# A nanobody against ribosomal silencing factor RsfS

A tryptophan on a β-strand marks this site on RsfS, the ribosomal silencing factor from Bacillota. Around it lie a polar loop and helical segments bearing aromatic side chains and leucines.

Target sequence: MTSLEQARKIVQVMDSKKAKDIRLIKIEGISSLGDYFVVASASNTTQVKAIADEVEDEMTKLGLEPNRVEGRQSAQWILMDYYDVMVHVFLDEARSFYNLERLWSDAPQLDISDLLTQN

Starting nanobody: QVQLVESGGGLVQPGGSLRLSCAASGFKLRLYLNTWVRQAPGKGPEWIAVILGPISLYRTDSTKGRFTISRDNAKNTLYLQMTSLKPEDTALYYCAKDPPFGVDLEYRGPGTQVTVSS

Modelled complex:
Amino acid sequence: MTSLEQARKIVQVMDSKKAKDIRLIKIEGISSLGDYFVVASASNTTQVKAIADEVEDEMTKLGLEPNRVEGRQSAQWILMDYYDVMVHVFLDEARSFYNLERLWSDAPQLDISDLLTQN
Amino acid sequence: QVQLVESGGGLVQPGGSLRLSCAASGFKLRLYLNTWVRQAPGKGPEWIAVILGPISLYRTDSTKGRFTISRDNAKNTLYLQMTSLKPEDTALYYCAKDPPFGVDLEYRGPGTQVTVSS
């Protein structure tokens, strides 16, 4: 399963859990952190944890385990390190505070409209 | 019970270096976001660097390559190595547990002053 296929699966899982403002960012050749960032947010910490948990559960079914999961306890910002794919699940307020997308504004955001439920 | 104490600030000439430390007690730094924040006189707080697991991020390109965030889990201490300091880096520097939304000391330390001046 390629890193792009993994990233697209994670987008689908996040969408199924109604994550907000899902972004797929290509960082290959721009950052040593991996090939892709997958970023989403939720309005409360319970939903942040639920999204992260579902991503982990679905990836485990595919035989993929994270190298590490950070920030789960407070759920302000959960990082799931899938080696070549970095998953970021934010509380809305934390996403606004750090404004991380500005730091990678030069990196392409991939079209994920085919992965999202309509409406 | 939860406490963060910064040290290592001071007066330094432009181009100088400082290493700030943030000693944490009452919780493990590794389990939370760790952020360095600065506040210049008359300005709001500005996050500078954040560490989460393998990720270290810096807010602006002007601090990238000059500032390095690191953590020693055994000492439960967060560091900010600053080099090539400029007068515009003059501020109160403090560390924070998670995003520093409030001014409550439970979530940040009292800070250490960095003054960059000829």

Every structure and change in binding described here comes from prediction, not experiment. Numbering runs sequentially along each chain and follows no antibody scheme. Each trial is compared with the parent sequence, the best design so far.

## The hydrophobic surface around target W77

Trial 1, L33Y in CDR1, lowers predicted affinity. The binder's leucine rests against target W77 and Y98, whereas the tyrosine variant cannot be placed with confidence. A phenol ring may be too bulky here.

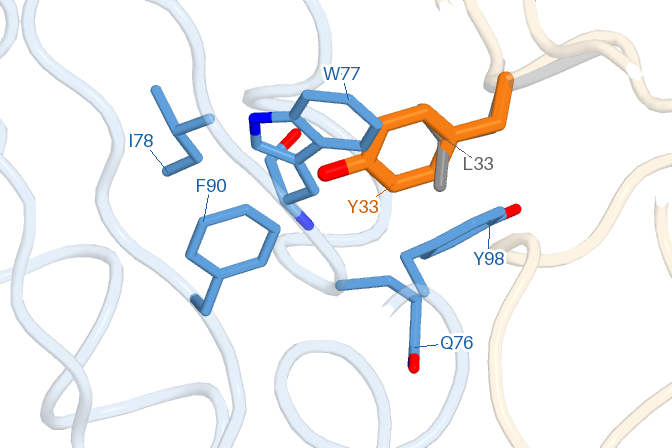
L33Y overlaid on the parent pose near target W77 and Y98, with the old side chain gray, the new one orange and target residues blue. In every panel, a dashed line is a polar contact in that particular model; only those that persist from model to model count as bonds in the text.

Trial 2, V50L in CDR2, ranks lower. V50 touches the same two target rings, and adding one carbon leaves no reliable pose, which suggests little spare room.

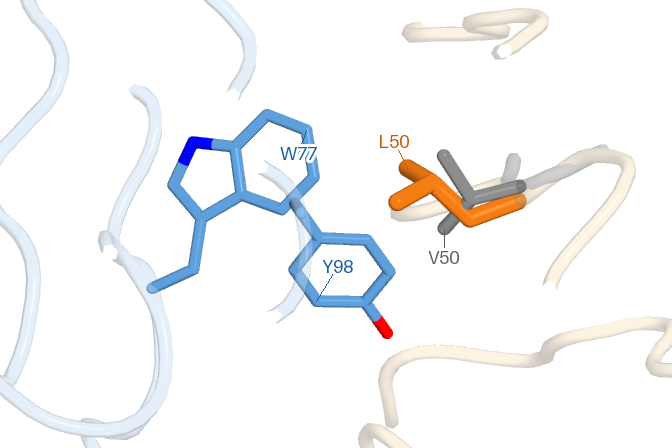
V50L overlaid near target W77 and Y98.

Trial 3, L52W in CDR2, reduces predicted binding. L52 lies across target E70, W77 and L79. The indole may overfill this space, though the variant's placement is too uncertain to tell.

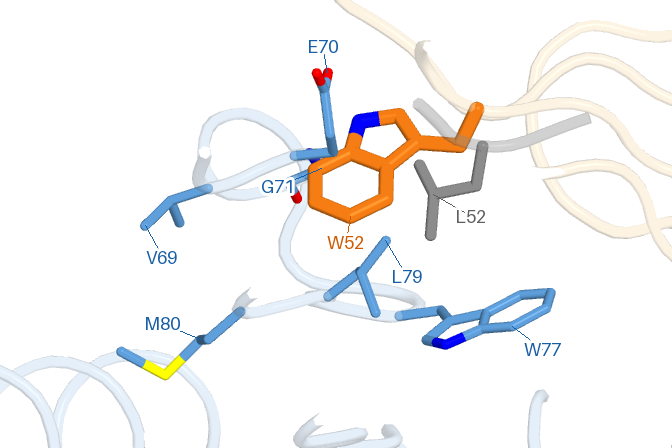
L52W overlaid near target E70, W77 and L79.

Trial 4, L57I in CDR2, ranks far higher and becomes the parent sequence. The side chain keeps target W77 and L100 and trades W104 for L103. Elsewhere, the backbones of binder R30, L31 and G53 gain hydrogen bonds to target G71, Q73 and E70, respectively. Binder I55 leaves target L79, and binder R59 no longer sits near the like charge of target R102. Moving the branch closer to the backbone seems to let the whole interface settle differently.

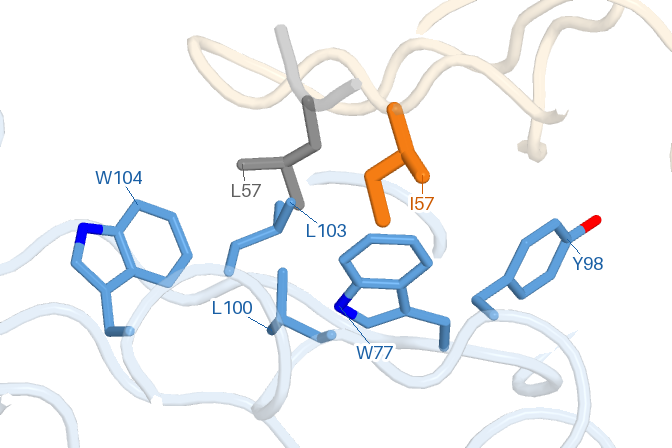
L57I among target W77, L100, L103 and W104.

## The polar loop and the helical flank

Trial 5, R30V in CDR1, scores far below the parent sequence. R30 leans on target E70 and pairs its backbone with G71, while the variant has no dependable pose. Losing a positive charge near E70 may matter, at least in this background.

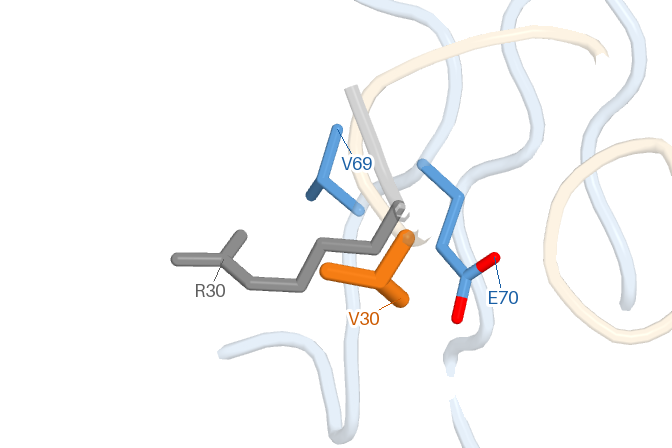
R30V overlaid near target V69 and E70.

Trial 6, L31E/N34M/P99A/F101S, is disfavored by the calculation. E31 keeps the backbone bond to target Q73 and adds packing there. Position 34 still has no steady partner, and position 99 still only grazes target Y98. In CDR3, serine gives up most of F101's contact with target E93, A94 and F97, while binder R71 approaches the like charge of target R68. Either could contribute, but no substitution is isolated.

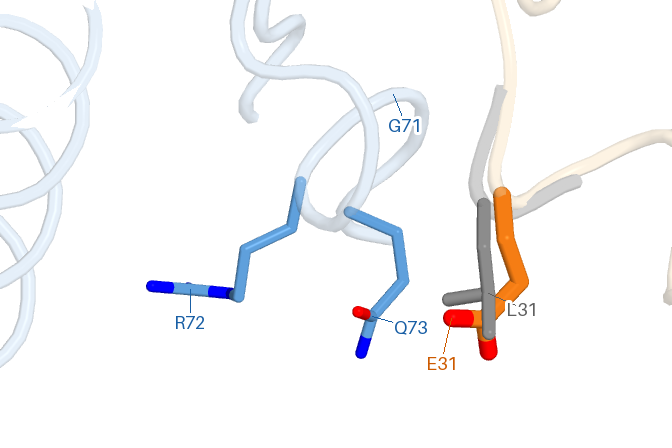
L31E beside target G71, R72 and Q73.

Trial 7, F101D, sharply reduces predicted binding. A carboxylate replaces the ring that lay on target E93, A94 and F97, and no convincing pose emerges. Lost packing and repulsion from E93 are plausible costs in this parent sequence.

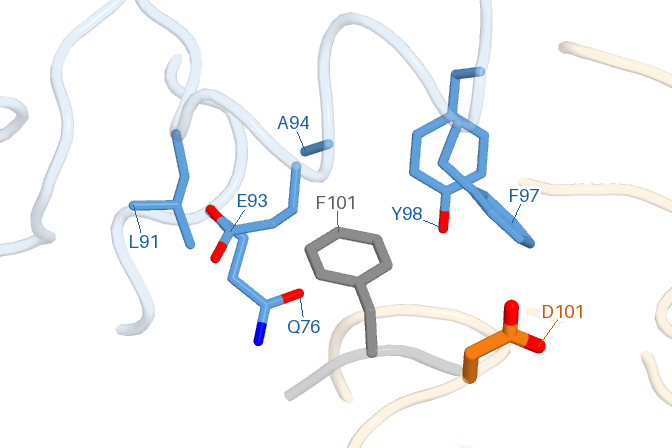
F101D overlaid near target E93, A94 and F97.

Trial 8, T35N in CDR1, ranks much lower. T35 brushes target Y98, but asparagine finds no lasting contact. The pose shifts, binder L31 and G53 lose their backbone hydrogen bonds, and framework W47 parts from target Y98. The cost appears to be spread across the interface.

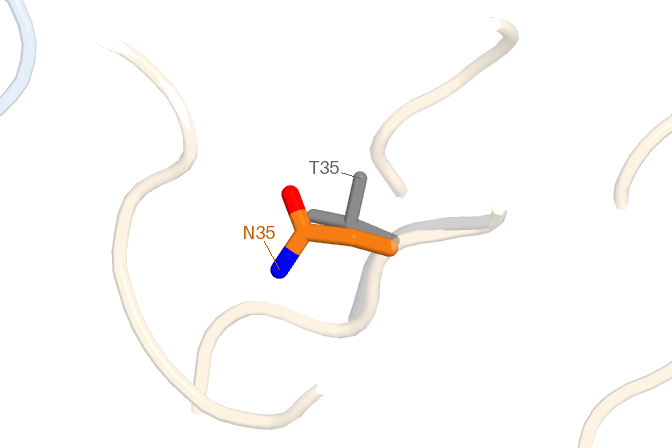
T35N with the old binder laid onto the new pose and no target residue near enough to draw.

With R30K/Y32R/I55P/F101D, trial 9 has far lower predicted affinity. Besides altering positions 30 and 101, it replaces Y32, which covers target Q73 and S74, and I55, which meets target L33, W77 and H88. No trustworthy pose is available to apportion the loss, although F101D was already costly alone.

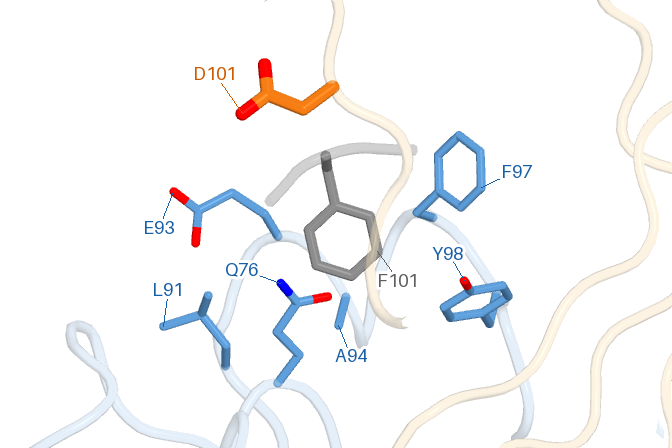
F101D overlaid among target E93, A94, F97 and Y98.

Trial 10, L33Y/V50K/G53M/F101A, is strongly disfavored by the calculation. Lysine could bury a charge against target Y98, methionine could disturb G53's backbone bond to target E70, and alanine removes the ring next to target F97. These remain guesses because the variant cannot be placed reliably.

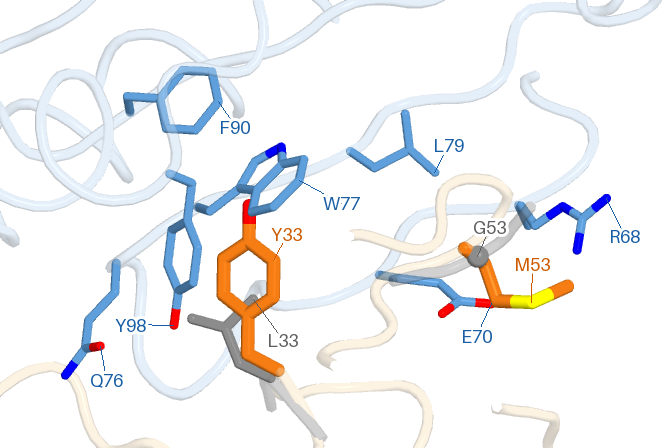
L33Y and G53M overlaid near target E70, W77 and Y98.

Trial 11, L31D, leaves predicted binding essentially unchanged and is not carried forward. Aspartate retains the backbone bond to target Q73 and adds packing against it. An interaction made through the main chain probably explains the tolerance for such different side chains.

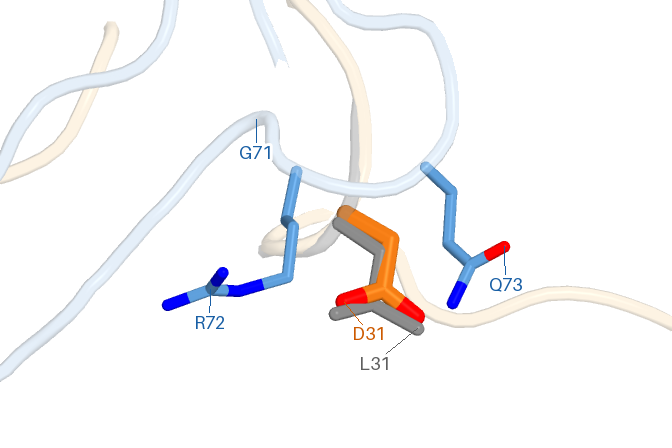
L31D beside target G71, R72 and Q73.

## The strands and neighbouring target Y98

Trial 12, L31V/L52G/G53F/F101Y, scores well below the parent sequence. It strips away the side chain spanning target E70, W77 and L79 and puts a ring on the adjacent glycine position. That could reshape CDR2, but the modelled pose is too doubtful to confirm it.

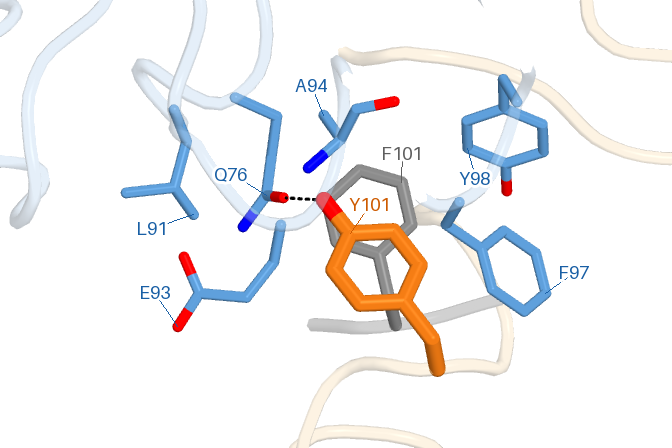
F101Y near target E93, A94 and F97.

Trial 13, R30V/L31E/L52H/F101D, improves predicted binding, and all four substitutions enter the parent sequence. H52 keeps leucine's packing partners and adds a hydrogen bond to the backbone of target W77, something a hydrocarbon cannot do. V30 preserves arginine's contacts, E31 pairs with the backbones of target Q73 and S74, and D101 has no stable contact. Binder P54 and I55 gain target M86 and L100, respectively. Against this, binder W47 loses target Y98, binder D98 loses target Q76, and binder R71 nears target R68.

R30V and F101D each ranked far lower alone, so their effects depend on context. The new hydrogen bonds may compensate for them, but no single substitution can take the credit.

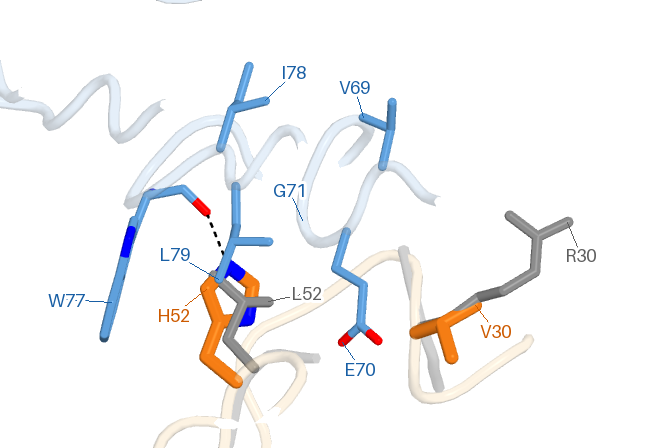
L52H and R30V beside target E70, G71, W77 and L79.

Trial 14, T35N, ranks higher and is carried forward. Where threonine only skimmed target Y98, the amide forms a hydrogen bond, and binder W47 regains its contact with that ring. The same substitution was strongly disfavored in trial 8. The four intervening changes presumably position asparagine to reach its partner.

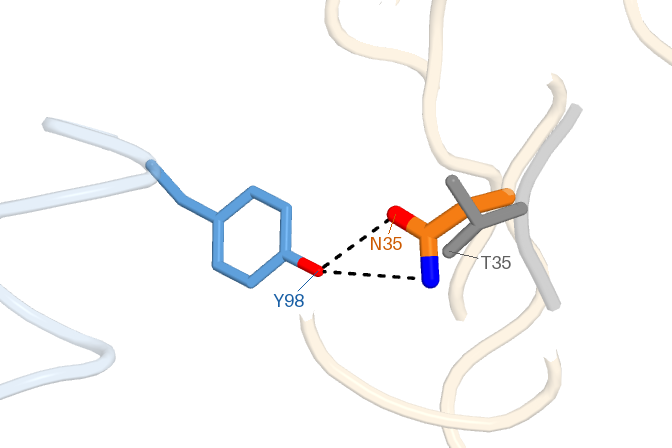
T35N beside target Y98.

Trial 15, V30F/Y32A/H52V/S56V, greatly lowers predicted affinity. Valine cannot reproduce H52's side-chain bond to target W77, and alanine removes the ring over target Q73 and S74. Position 30 grows beside target E70, while S56 had only marginal contact with target L103. Without a credible pose, these effects cannot be weighed.

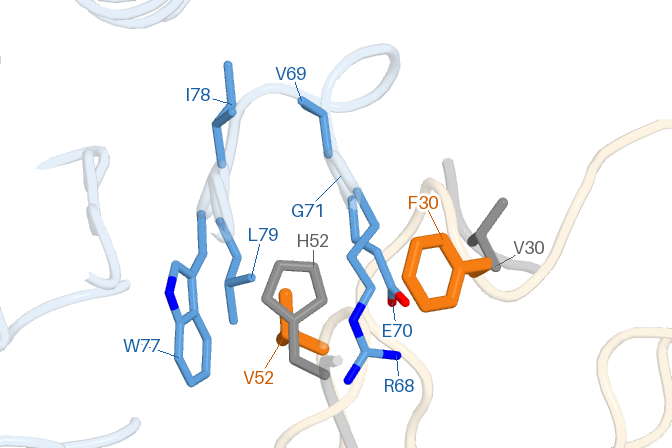
H52V and V30F overlaid near target E70, W77 and L79.

Trial 16, Y32N/H52F/P54D/I57V, ranks far lower. F52 touches more of the target strands but loses the hydrogen bond to W77. V57 hardly reaches target Y98, L100 and L103, and binder I55 exchanges target M86 and L100 for L103. N32 gains a hydrogen bond to target Q73 but leaves S74, and D54 forms a salt bridge with target R68 but leaves L79 and M86. The new polar contacts apparently do not repay the losses.

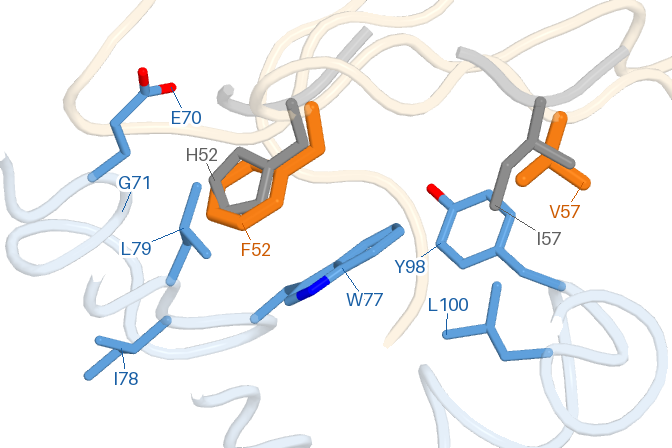
H52F and I57V among target E70, W77, L79, Y98 and L100.

## From target F97 across the interface

In trial 17, V30R/L33S/I55M/P100W, predicted binding is much reduced. In the parent sequence, binder L33 meets target Q76, W77 and Y98, I55 nestles among target F37, W77, M86 and L100, and P100 rests on target F97. The variant's pose is unresolved. Serine may leave a gap, while tryptophan may crowd CDR3.

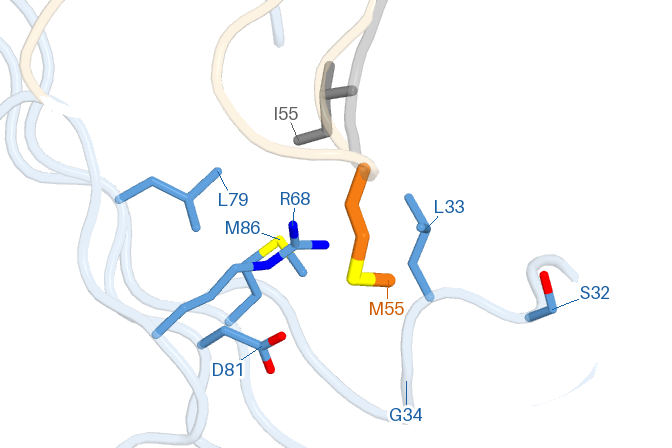
I55M overlaid near target L33, L79 and M86.

Trial 18, P100V, ranks about level with the parent sequence, which is retained. Contact with target F97 dwindles to a light touch, suggesting that close packing by this proline is not essential.

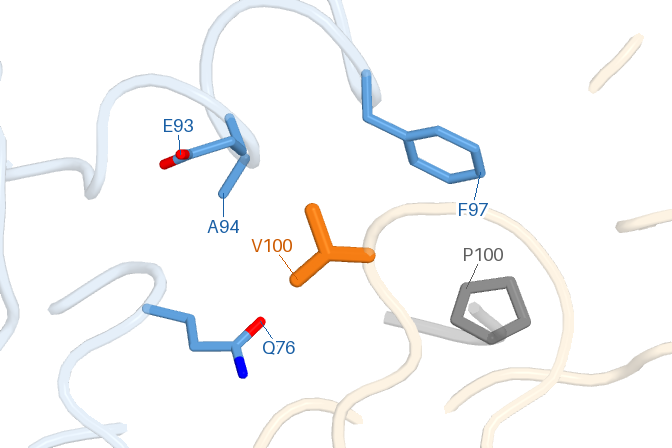
P100V near target A94 and F97, with the old binder laid onto the new pose.

Trial 19, E31D/Y32W/N35R/I57V, scores far below the parent sequence. W32 still covers target Q73 and S74, and R35 still hydrogen-bonds to target Y98. However, D31 loses the hydrogen bonds to the target loop, and V57 loses target Y98 and L100. Binder P54 and I55 also shed contacts, although H52 gains a bond to the backbone of target E70. Thinner CDR2 packing and a looser hold on the loop may together explain the result.

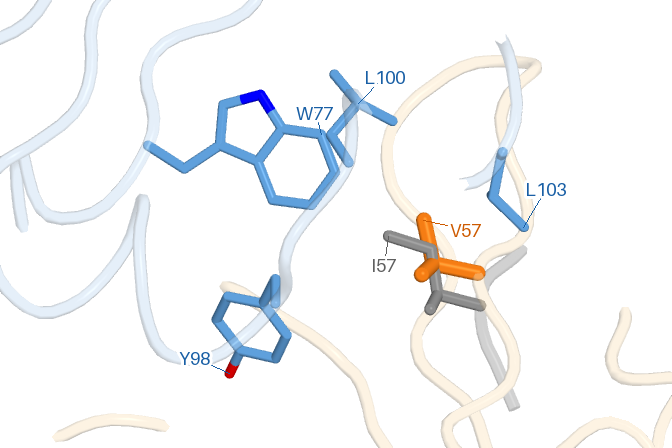
I57V among target W77, Y98, L100 and L103.

## The assembled interface

The best design comes from trial 14. It carries R30V/L31E/T35N/L52H/L57I/F101D, ranks far higher than the starting nanobody, and has a confidently predicted interface.

Final sequence: QVQLVESGGGLVQPGGSLRLSCAASGFKLVEYLNNWVRQAPGKGPEWIAVIHGPISIYRTDSTKGRFTISRDNAKNTLYLQMTSLKPEDTALYYCAKDPPDGVDLEYRGPGTQVTVSS

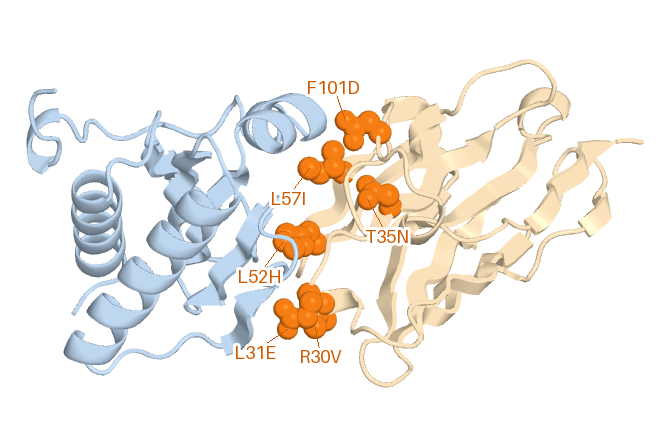
The final complex, with the target pale blue, the binder pale orange and side chains that differ from the start as orange spheres.

The predictions favor closely fitted hydrophobic side chains around target W77 and Y98, supplied by binder L33, W47, V50, I55 and I57. Isoleucine at 57 gives the clearest single gain. Both variants with valine there rank far lower, though each carries other changes. Enlarging binder L33 to tyrosine, V50 to leucine or L52 to tryptophan is disfavored.

They also favor hydrogen bonds around this packing. In the best combination, histidine at 52 both packs and bonds to the target backbone, and asparagine at 35 reaches target Y98. Binder positions 30, 31 and 53 hold the target's E70–S74 segment through their main chains. Position 31 accepts an acidic side chain, while the variants with bulk at G53 give no reason to replace that glycine.

Substitutions at 30, 35 and 101 should not be assumed to transfer between backgrounds. R30V, T35N and F101D are each strongly disfavored alone in an earlier parent sequence, yet all belong to the design with the highest predicted affinity.